Engineer: What is the chemical problem at this site?

Analyst: The target is a terminase from Gemella, and its site is mixed. Greasy side chains (Phe4, Leu5, Ile61, Ile64, Met71, Trp78, Phe80) lie among lysines (Lys8, Lys35) and a loop rich in acids (Glu86, Asp87, Asp90, Asp92). Nearby strands offer Thr44 and the stretch from Ser53 to Thr57. A binder has to bury grease, match charges of both signs and satisfy polar groups, all at once. Structures and binding changes here are computed, and no experiment has confirmed them.

Engineer: Here are the starting sequences.
Target: MKKFLLEKINQPDNILEIEKVNRYMQFVELIAKLKQDIKKQGVTIVVENGSQSYIKTHPAIAEISKLNTSMLAIERTWNFKVDYIEDINDDDLI
Starting binder: DEGKELIDRKRRRNKRRYRRALRAVREAAANGDITEDQAEAKFLLIENRYEIARDLVELLEQVYEQMEERRRRRRRRRRRRRGGRGRRRGSH

Co-folded model of the target and the binder:
Amino acid sequence: MKKFLLEKINQPDNILEIEKVNRYMQFVELIAKLKQDIKKQGVTIVVENGSQSYIKTHPAIAEISKLNTSMLAIERTWNFKVDYIEDINDDDLI
Amino acid sequence: DEGKELIDRKRRRNKRRYRRALRAVREAAANGDITEDQAEAKFLLIENRYEIARDLVELLEQVYEQMEERRRRRRRRRRRRRGGRGRRRGSH
Repeated sequence: MKKFLLEKINQPDNILEIEKVNRYMQFVELIAKLKQDIKKQGVTIVVENGSQSYIKTHPAIAEISKLNTSMLAIERTWNFKVDYIEDINDDDLI
Repeated sequence: DEGKELIDRKRRRNKRRYRRALRAVREAAANGDITEDQAEAKFLLIENRYEIARDLVELLEQVYEQMEERRRRRRRRRRRRRGGRGRRRGSH
């Protein structure tokens, strides 16, 4: 993915664009690790608070959602000589 | 129920946005507004975004199902206690 993105962005010597691709790839890797944590621990976790216990959503799910939003922000900065074809209200992607 | 409806709404929204984005890129390529290389890059990003969004909805659906199972176990425990303590309500 990294090599492909660098080729298609068509700005191979722009250090700011290279840094954005590196950050995007770090987010992809973090999402993969968070999915593995969920696979090992389940989609919910048990929280004990004194004499009570309850289940809550695994916090990694919210982190994946935040990473996806950050990746979208990077994707919007990539100019392929065409503006975004349609404004798809970016805050609604999740 | 409300939890299932929320999940279904998110799934439908993800599919609508995915299809719209694909159509927009295809039309731009067909009109010559973008090159084939640019269209390929856009398709890759659209596919990756759709996969993440779909995976998130699937995770949320699993959360909903686990919380529903916990509620069913609680209702069974309450009905068993009411069945064994049905006279408890009548004592007050």

The binder's helix 1 faces the acidic loop, and its helix 2 runs along much of the rest. The first round joins Ala24 to Phe and Ile52 to Thr. Ala24, on helix 1, has no steady target contact; Ile52, on helix 2, rests against the target's Asn68 and Met71. Would you expect the pair to destabilise the complex?

Analyst: No, predicted stability stays about the same, so the start remains the running best. Phe24 gains the target's Val82 and Asp83, while Thr52 keeps Asn68 but loses Met71. Perhaps the added aromatic surface offsets the lost grease, though the pair can't be separated.

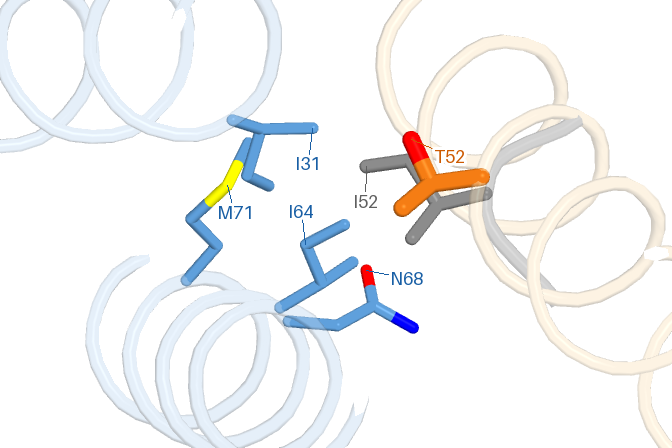
Close-up of Ile52 to Thr, with the old side chain gray, the new one orange and the target's Ile31, Ile64, Asn68 and Met71 blue. Throughout, dashed lines are the polar contacts of just the one model drawn; some don't hold up in repeat predictions, and the text doesn't count them.

Engineer: Next, Glu40 to Arg and Gln62 to Phe, both on helix 2. Glu40 touches the target's Phe4 and forms a salt bridge with Lys8; Gln62 lies against Val43. Is this variant an improvement over the running best?

Analyst: No, it is predicted to be a large step backward, and the running best stands. The model gives no reliable placement for either new side chain. Arg40 would put positive charge near the target's Lys8, a likely source of repulsion, but Phe62 may share the blame.

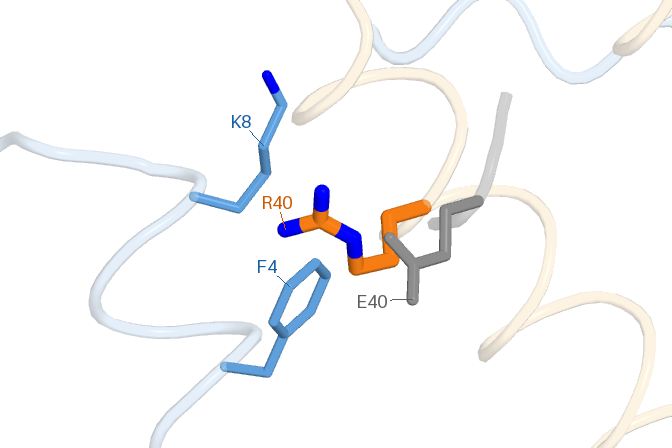
Close-up of Glu40 to Arg, with the target's Phe4 and Lys8.

Engineer: Then Asp37 to Ala and Arg70 to Pro, again on helix 2. Asp37 has a salt bridge with the target's Lys8, and Arg70 touches Ile55. Would these mutations compromise the binder's hold?

Analyst: Yes, the predicted hold is weaker, and the running best is unchanged. Ala37 still touches Lys8 but has no charge to pair with it, and Pro70 has no steady target contact. Proline also fits poorly within a helix, so either mutation could contribute.

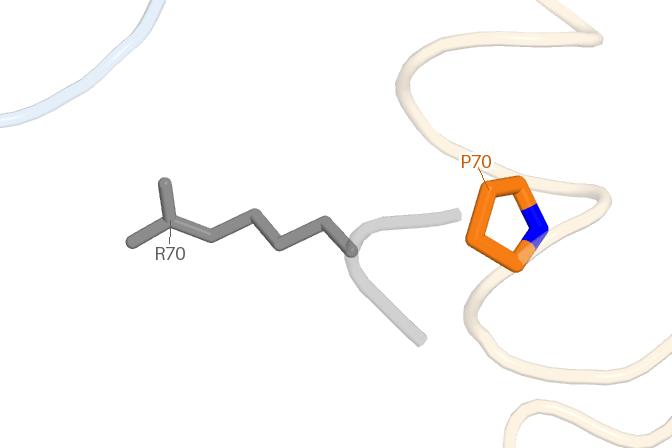
Close-up of Arg70 to Pro, with the old binder laid onto the new pose and no target residue close enough to be drawn.

Engineer: Now a single mutation on helix 1: Leu6 to Lys. Leu6 has no steady target contact. Does it destabilise the complex?

Analyst: No, the complex is predicted to be more stable, and Lys6 is carried forward in a new running best. Lys6 forms a salt bridge with the target's Asp92. The pose shifts too, and the binder's Lys10 and Arg13 gain salt bridges to the acidic loop. Opposite charges meeting there is the likely reason.

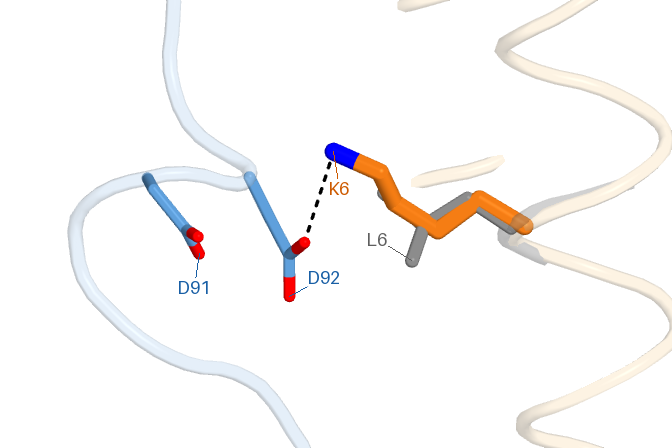
Close-up of Leu6 to Lys, with the target's Asp91 and Asp92.

Engineer: On that background, Leu56 to Lys comes with Gln66 to His, both on helix 2. Leu56 sits among the target's Ile61, Ile64, Ser65, Asp87 and Ile88. Gln66 touches Val43 and hydrogen-bonds to Thr44. Is the variant an improvement?

Analyst: No, a large step backward is predicted, and the running best stays. Neither new side chain can be placed with confidence. Putting a charge where leucine met isoleucines is a plausible cost, but the histidine can't be cleared.

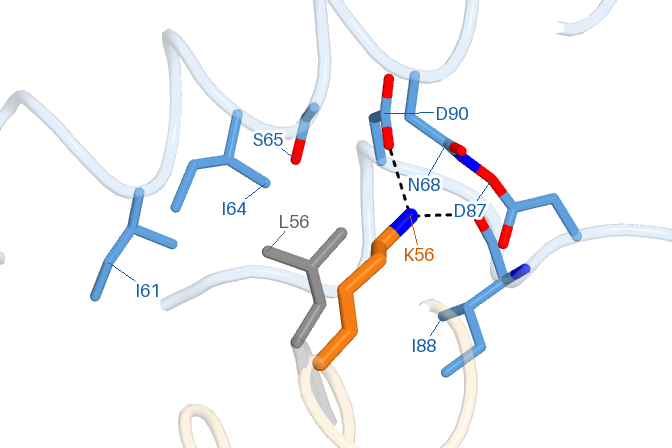
Close-up of Leu56 to Lys, with the target's Ile61, Ile64, Ser65, Asn68, Asp87, Ile88 and Asp90.

Engineer: Next is Lys10 to Glu on helix 1 with Gln66 to Met on helix 2. Lys10 has salt bridges with the target's Glu86 and Asp92; Gln66 has the Thr44 hydrogen bond. Does this compromise the hold?

Analyst: Yes, very likely: the prediction is far worse, and the running best is kept. Glu10 has no steady target contact, and Met66 has only faint contact with Val43 and Thr44. The binder's Lys6 and Arg13 also lose their salt bridges. A negative charge facing an acidic loop is probably unfavorable, though both mutations may matter.

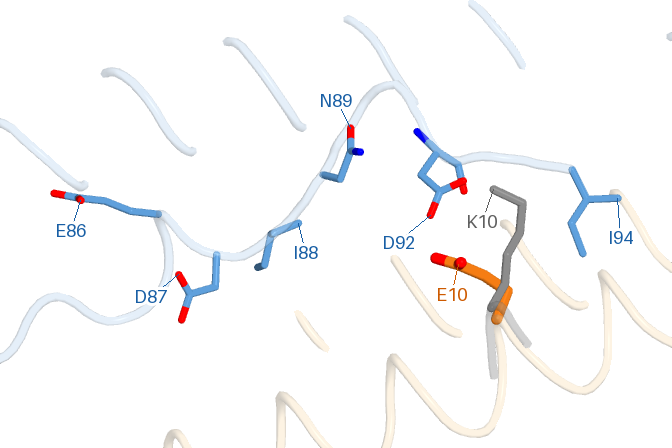
Close-up of Lys10 to Glu, with the target's Glu86, Asp87, Ile88, Asn89, Asp92 and Ile94.

Engineer: Then Leu44 to Ala and Arg49 to Leu on helix 2. Leu44 covers the target's Met1 and Phe4. Arg49 hydrogen-bonds to Asn68, pairs with Glu75 and touches Leu72. Would you expect destabilisation?

Analyst: Yes, the complex is predicted to be less stable, so nothing is carried forward. Ala44 keeps only Phe4. Leu49 still touches Leu72 and Glu75, but it can't replace the polar links. Lost grease and lost polarity are both candidates.

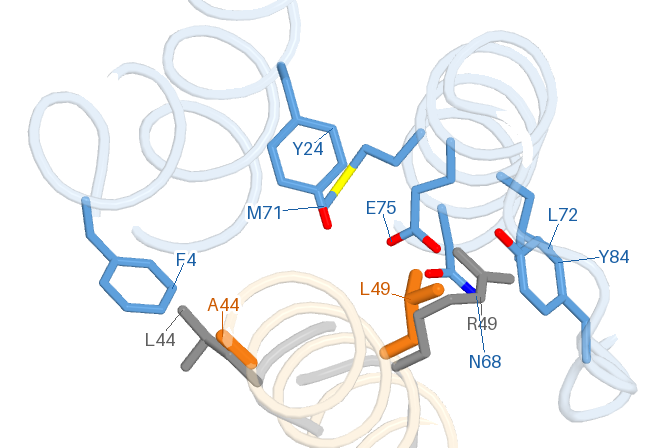
Close-up of Leu44 to Ala and Arg49 to Leu, with the target's Phe4, Tyr24, Asn68, Met71, Leu72, Glu75 and Tyr84.

Engineer: Gln66 returns alone, as Gln66 to Leu. The glutamine still touches the target's Val43 and hydrogen-bonds to Thr44. Is this one better than the running best?

Analyst: No, it is predicted to be a step backward, and Gln66 stays. Leu66 has only slight contact with Thr44 and cannot hydrogen-bond through its side chain. That loss is the likely reason, although the pose also shifts and salt bridges from the binder's Lys6 and Lys10 disappear.

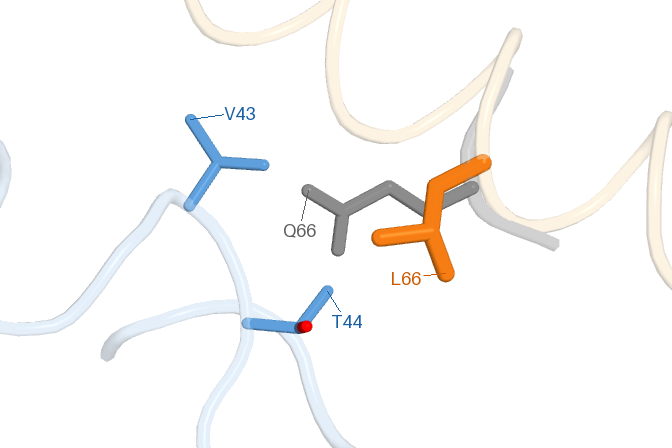
Close-up of Gln66 to Leu, with the target's Val43 and Thr44.

Engineer: Now Arg17 to Lys on helix 1 and Leu45 to Phe on helix 2. Arg17 touches the target's Tyr84 and Ile85; Leu45 touches Tyr24, Glu75, Phe80 and Val82. Is the hold compromised?

Analyst: Yes, a weaker hold is predicted, and the running best remains. Yet Lys17 gains a salt bridge with Glu86, and Phe45 reaches Leu5 and Trp78 while losing Val82. The local contacts don't explain the decline. Elsewhere, the binder's Leu56 loses Ile61 and Asp87.

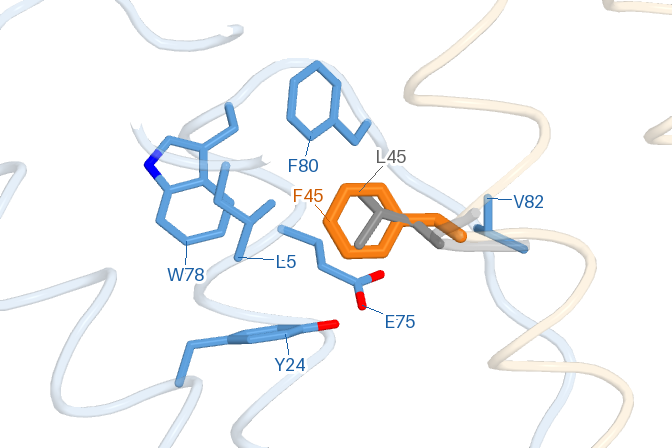
Close-up of Leu45 to Phe, with the target's Leu5, Tyr24, Glu75, Trp78, Phe80 and Val82.

Engineer: Next, Arg49 to Gln and Leu60 to Gln, both on helix 2. Arg49 has its links to the target's Asn68 and Glu75; Leu60 touches Ile88 and Asp92. Does the pair destabilise the complex?

Analyst: No, greater stability is predicted, and both glutamines join the running best. Gln49 hydrogen-bonds to Asn68 and Glu75 and keeps Leu72. Gln60 hydrogen-bonds to the backbone of Asp92 and touches Leu93. Polar side chains seem to suit these spots, even though Lys10 and Arg13 lose salt bridges as the pose shifts. The two contributions remain unseparated.

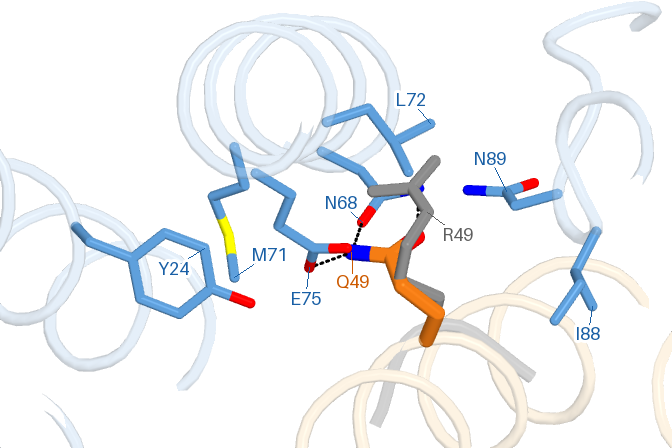
Close-up of Arg49 to Gln, with the target's Tyr24, Asn68, Met71, Leu72, Glu75, Ile88 and Asn89.

Engineer: Glu40 to Asp is a smaller change on helix 2. Glu40 touches the target's Phe4 and pairs with Lys8. Is it an improvement?

Analyst: No, it is predicted to be on par, so Glu40 stays. Asp40 keeps Phe4 but loses the salt bridge, perhaps because its side chain is shorter. It still carries the negative charge that suits a lysine nearby.

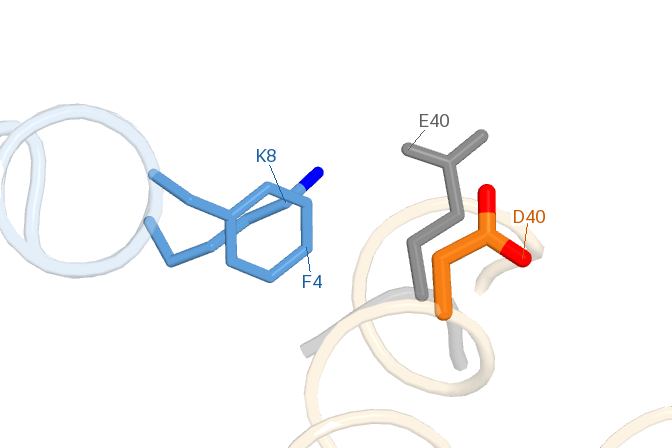
Close-up of Glu40 to Asp, with the target's Phe4 and Lys8.

Engineer: And Met67 to Arg, farther along helix 2? Met67 touches the target's Ile55 and Lys56. Would the hold suffer?

Analyst: Unlikely; the predicted hold is about the same, and Met67 is retained. Arg67 keeps Ile55, loses Lys56 and gains a hydrogen bond to Thr57. A polar gain may roughly balance the lost contact.

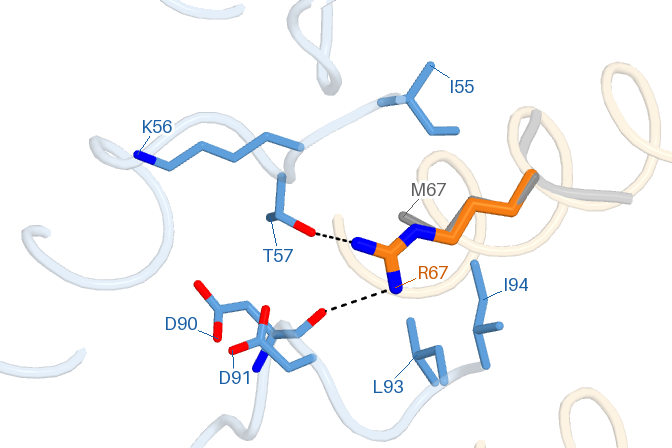
Close-up of Met67 to Arg, with the target's Ile55, Lys56, Thr57, Asp90, Asp91, Leu93 and Ile94.

Engineer: Then Ala41 to Tyr with Lys42 to Val on helix 2. Ala41 touches the target's Lys8 and Phe80; Lys42 touches Phe80 and Tyr84. Do they destabilise the complex?

Analyst: No, predicted stability is about the same, and the running best is unchanged. Tyr41 gains Phe4 but loses Phe80, while Val42 keeps both contacts. The binder's Glu40 loses its salt bridge with Lys8, which may offset the larger aromatic surface.

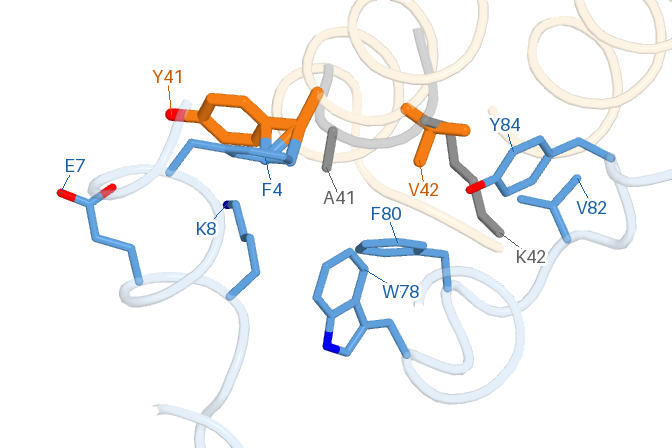
Close-up of Ala41 to Tyr and Lys42 to Val, with the target's Phe4, Glu7, Lys8, Trp78, Phe80, Val82 and Tyr84.

Engineer: Next, Ile52 to Phe and Gln60 to Leu on helix 2. Ile52 touches the target's Asn68 and Met71; Gln60 hydrogen-bonds to the backbone of Asp92 and touches Leu93. Is this better?

Analyst: No, a step backward is predicted, and neither mutation is kept. Phe52 trades Met71 for Ile64. Leu60 touches Ile88 but loses the hydrogen bond, a likely cost. Salt bridges from the binder's Lys10 return without rescuing the prediction, and the share owed to Phe52 is unclear.

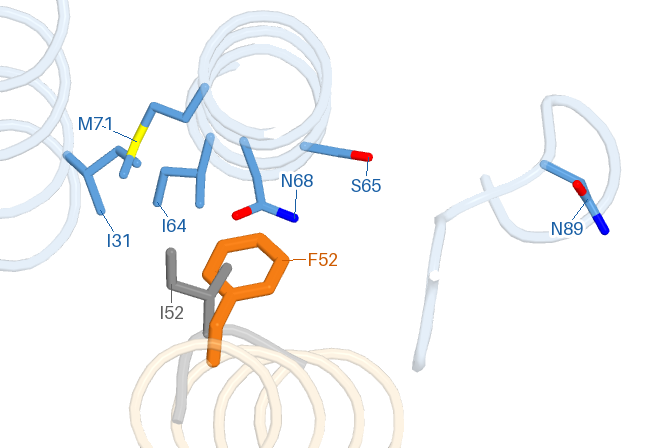
Close-up of Ile52 to Phe, with the target's Ile31, Ile64, Ser65, Asn68, Met71 and Asn89.

Engineer: Now Tyr18 to Arg on helix 1 and Arg70 to Gln on helix 2. Tyr18 has only marginal contact with the target's Ile85. Arg70 hydrogen-bonds to the backbone of Ser53 and touches Ile55. Is the hold compromised?

Analyst: Unlikely; the hold is predicted to stay about the same, with the running best kept. Arg18 has no steady target contact. Gln70 keeps Ile55 but loses the hydrogen bond, so that bond may contribute little.

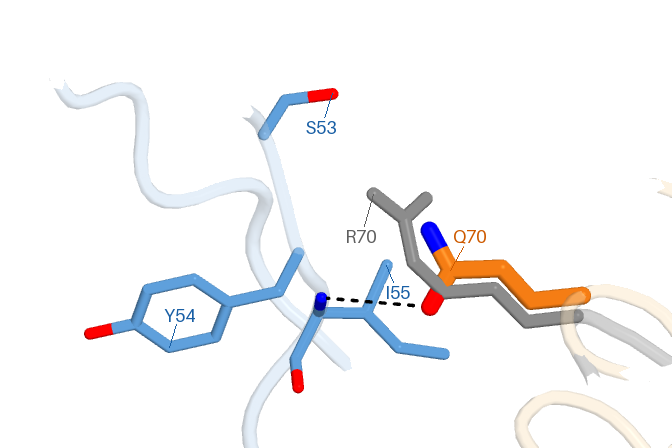
Close-up of Arg70 to Gln, with the target's Ser53, Tyr54 and Ile55.

Engineer: Two helix 2 positions come back together: Ala41 to Leu and Arg70 to Phe. Ala41 touches the target's Lys8 and Phe80, and Arg70 is as before. Would you expect destabilisation?

Analyst: No, the complex is predicted to be more stable, and both mutations enter the running best. Leu41 meets Trp78 and Phe80; Phe70 touches Val46, Ser53, Tyr54 and Ile55. More greasy contact is the likely reason, with the credit shared.

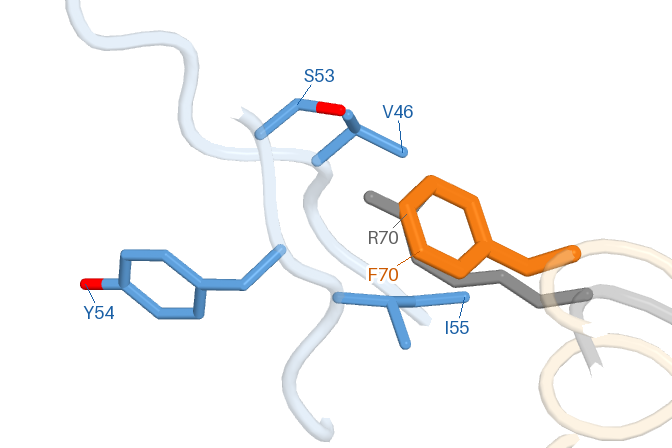
Close-up of Arg70 to Phe, with the target's Val46, Ser53, Tyr54 and Ile55.

Engineer: And Ala53 to Thr with Asp55 to Tyr, also on helix 2? Ala53 touches the target's Asn89; Asp55 has a salt bridge with Lys35. Is the variant an improvement?

Analyst: No, it is predicted to be on par, so the running best stays. Thr53 reaches Ile88 and Leu93, and Tyr55 still touches Lys35 without the salt bridge. Added contact may compensate for lost charge pairing.

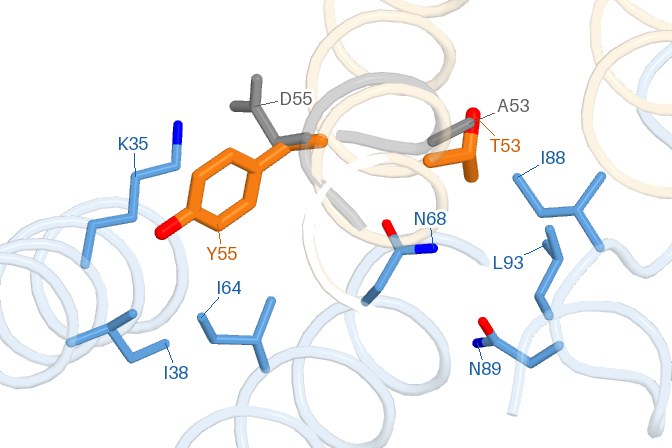
Close-up of Ala53 to Thr and Asp55 to Tyr, with the target's Lys35, Ile38, Ile64, Asn68, Ile88, Asn89 and Leu93.

Engineer: Which design ends up as the overall best?

Analyst: The one carrying Lys6, Leu41, Gln49, Gln60 and Phe70. It is predicted to bind far better than the start, with a confidently modelled interface.
Final binder: DEGKEKIDRKRRRNKRRYRRALRAVREAAANGDITEDQAELKFLLIENQYEIARDLVELQEQVYEQMEEFRRRRRRRRRRRRGGRGRRRGSH

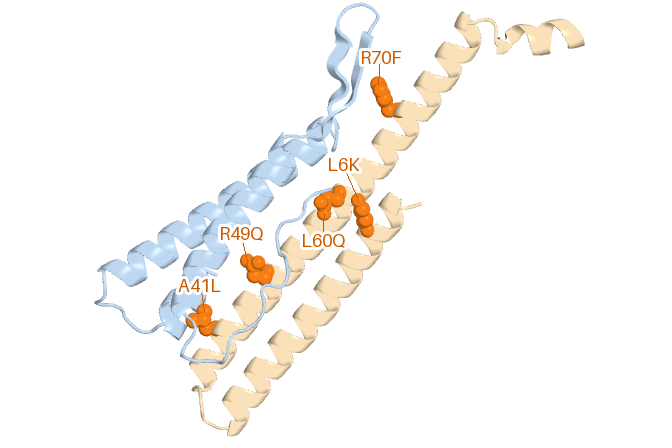
The whole final complex, with the target pale blue, the binder pale orange and the side chains that differ from the start as orange spheres.

Engineer: So what does this target want from a binder?

Analyst: The predictions favor a greasy stripe on helix 2. Leu41, Leu44 and Leu45 cover the target's Phe4, Leu5, Trp78 and Phe80; Ile52, Leu56 and Leu59 follow the helical surface from Met71 to Ile38; Phe70 covers the strand around Ile55. Position 70 tolerates Gln, while Pro looks risky.

Polar side chains belong between these contacts. Gln66 is the clearest case: Leu alone is predicted to weaken binding, and His and Met appear only in worse pairs. Gln49 and Gln60 also look favorable, though they arrived together.

Charge should oppose charge. Acids at 37 and 40 suit the target's Lys8; at 40, Asp does about as well as Glu, while Arg appears in a far worse pair. Basic residues on helix 1 suit the acidic loop. Lys6 helps on its own, although in the final model it touches Ile94 and the salt bridges come from Arg13, Arg17 and Arg20. Avoid an acid at 10 and a lysine at 56, with the caution that each was tested only alongside a change at Gln66.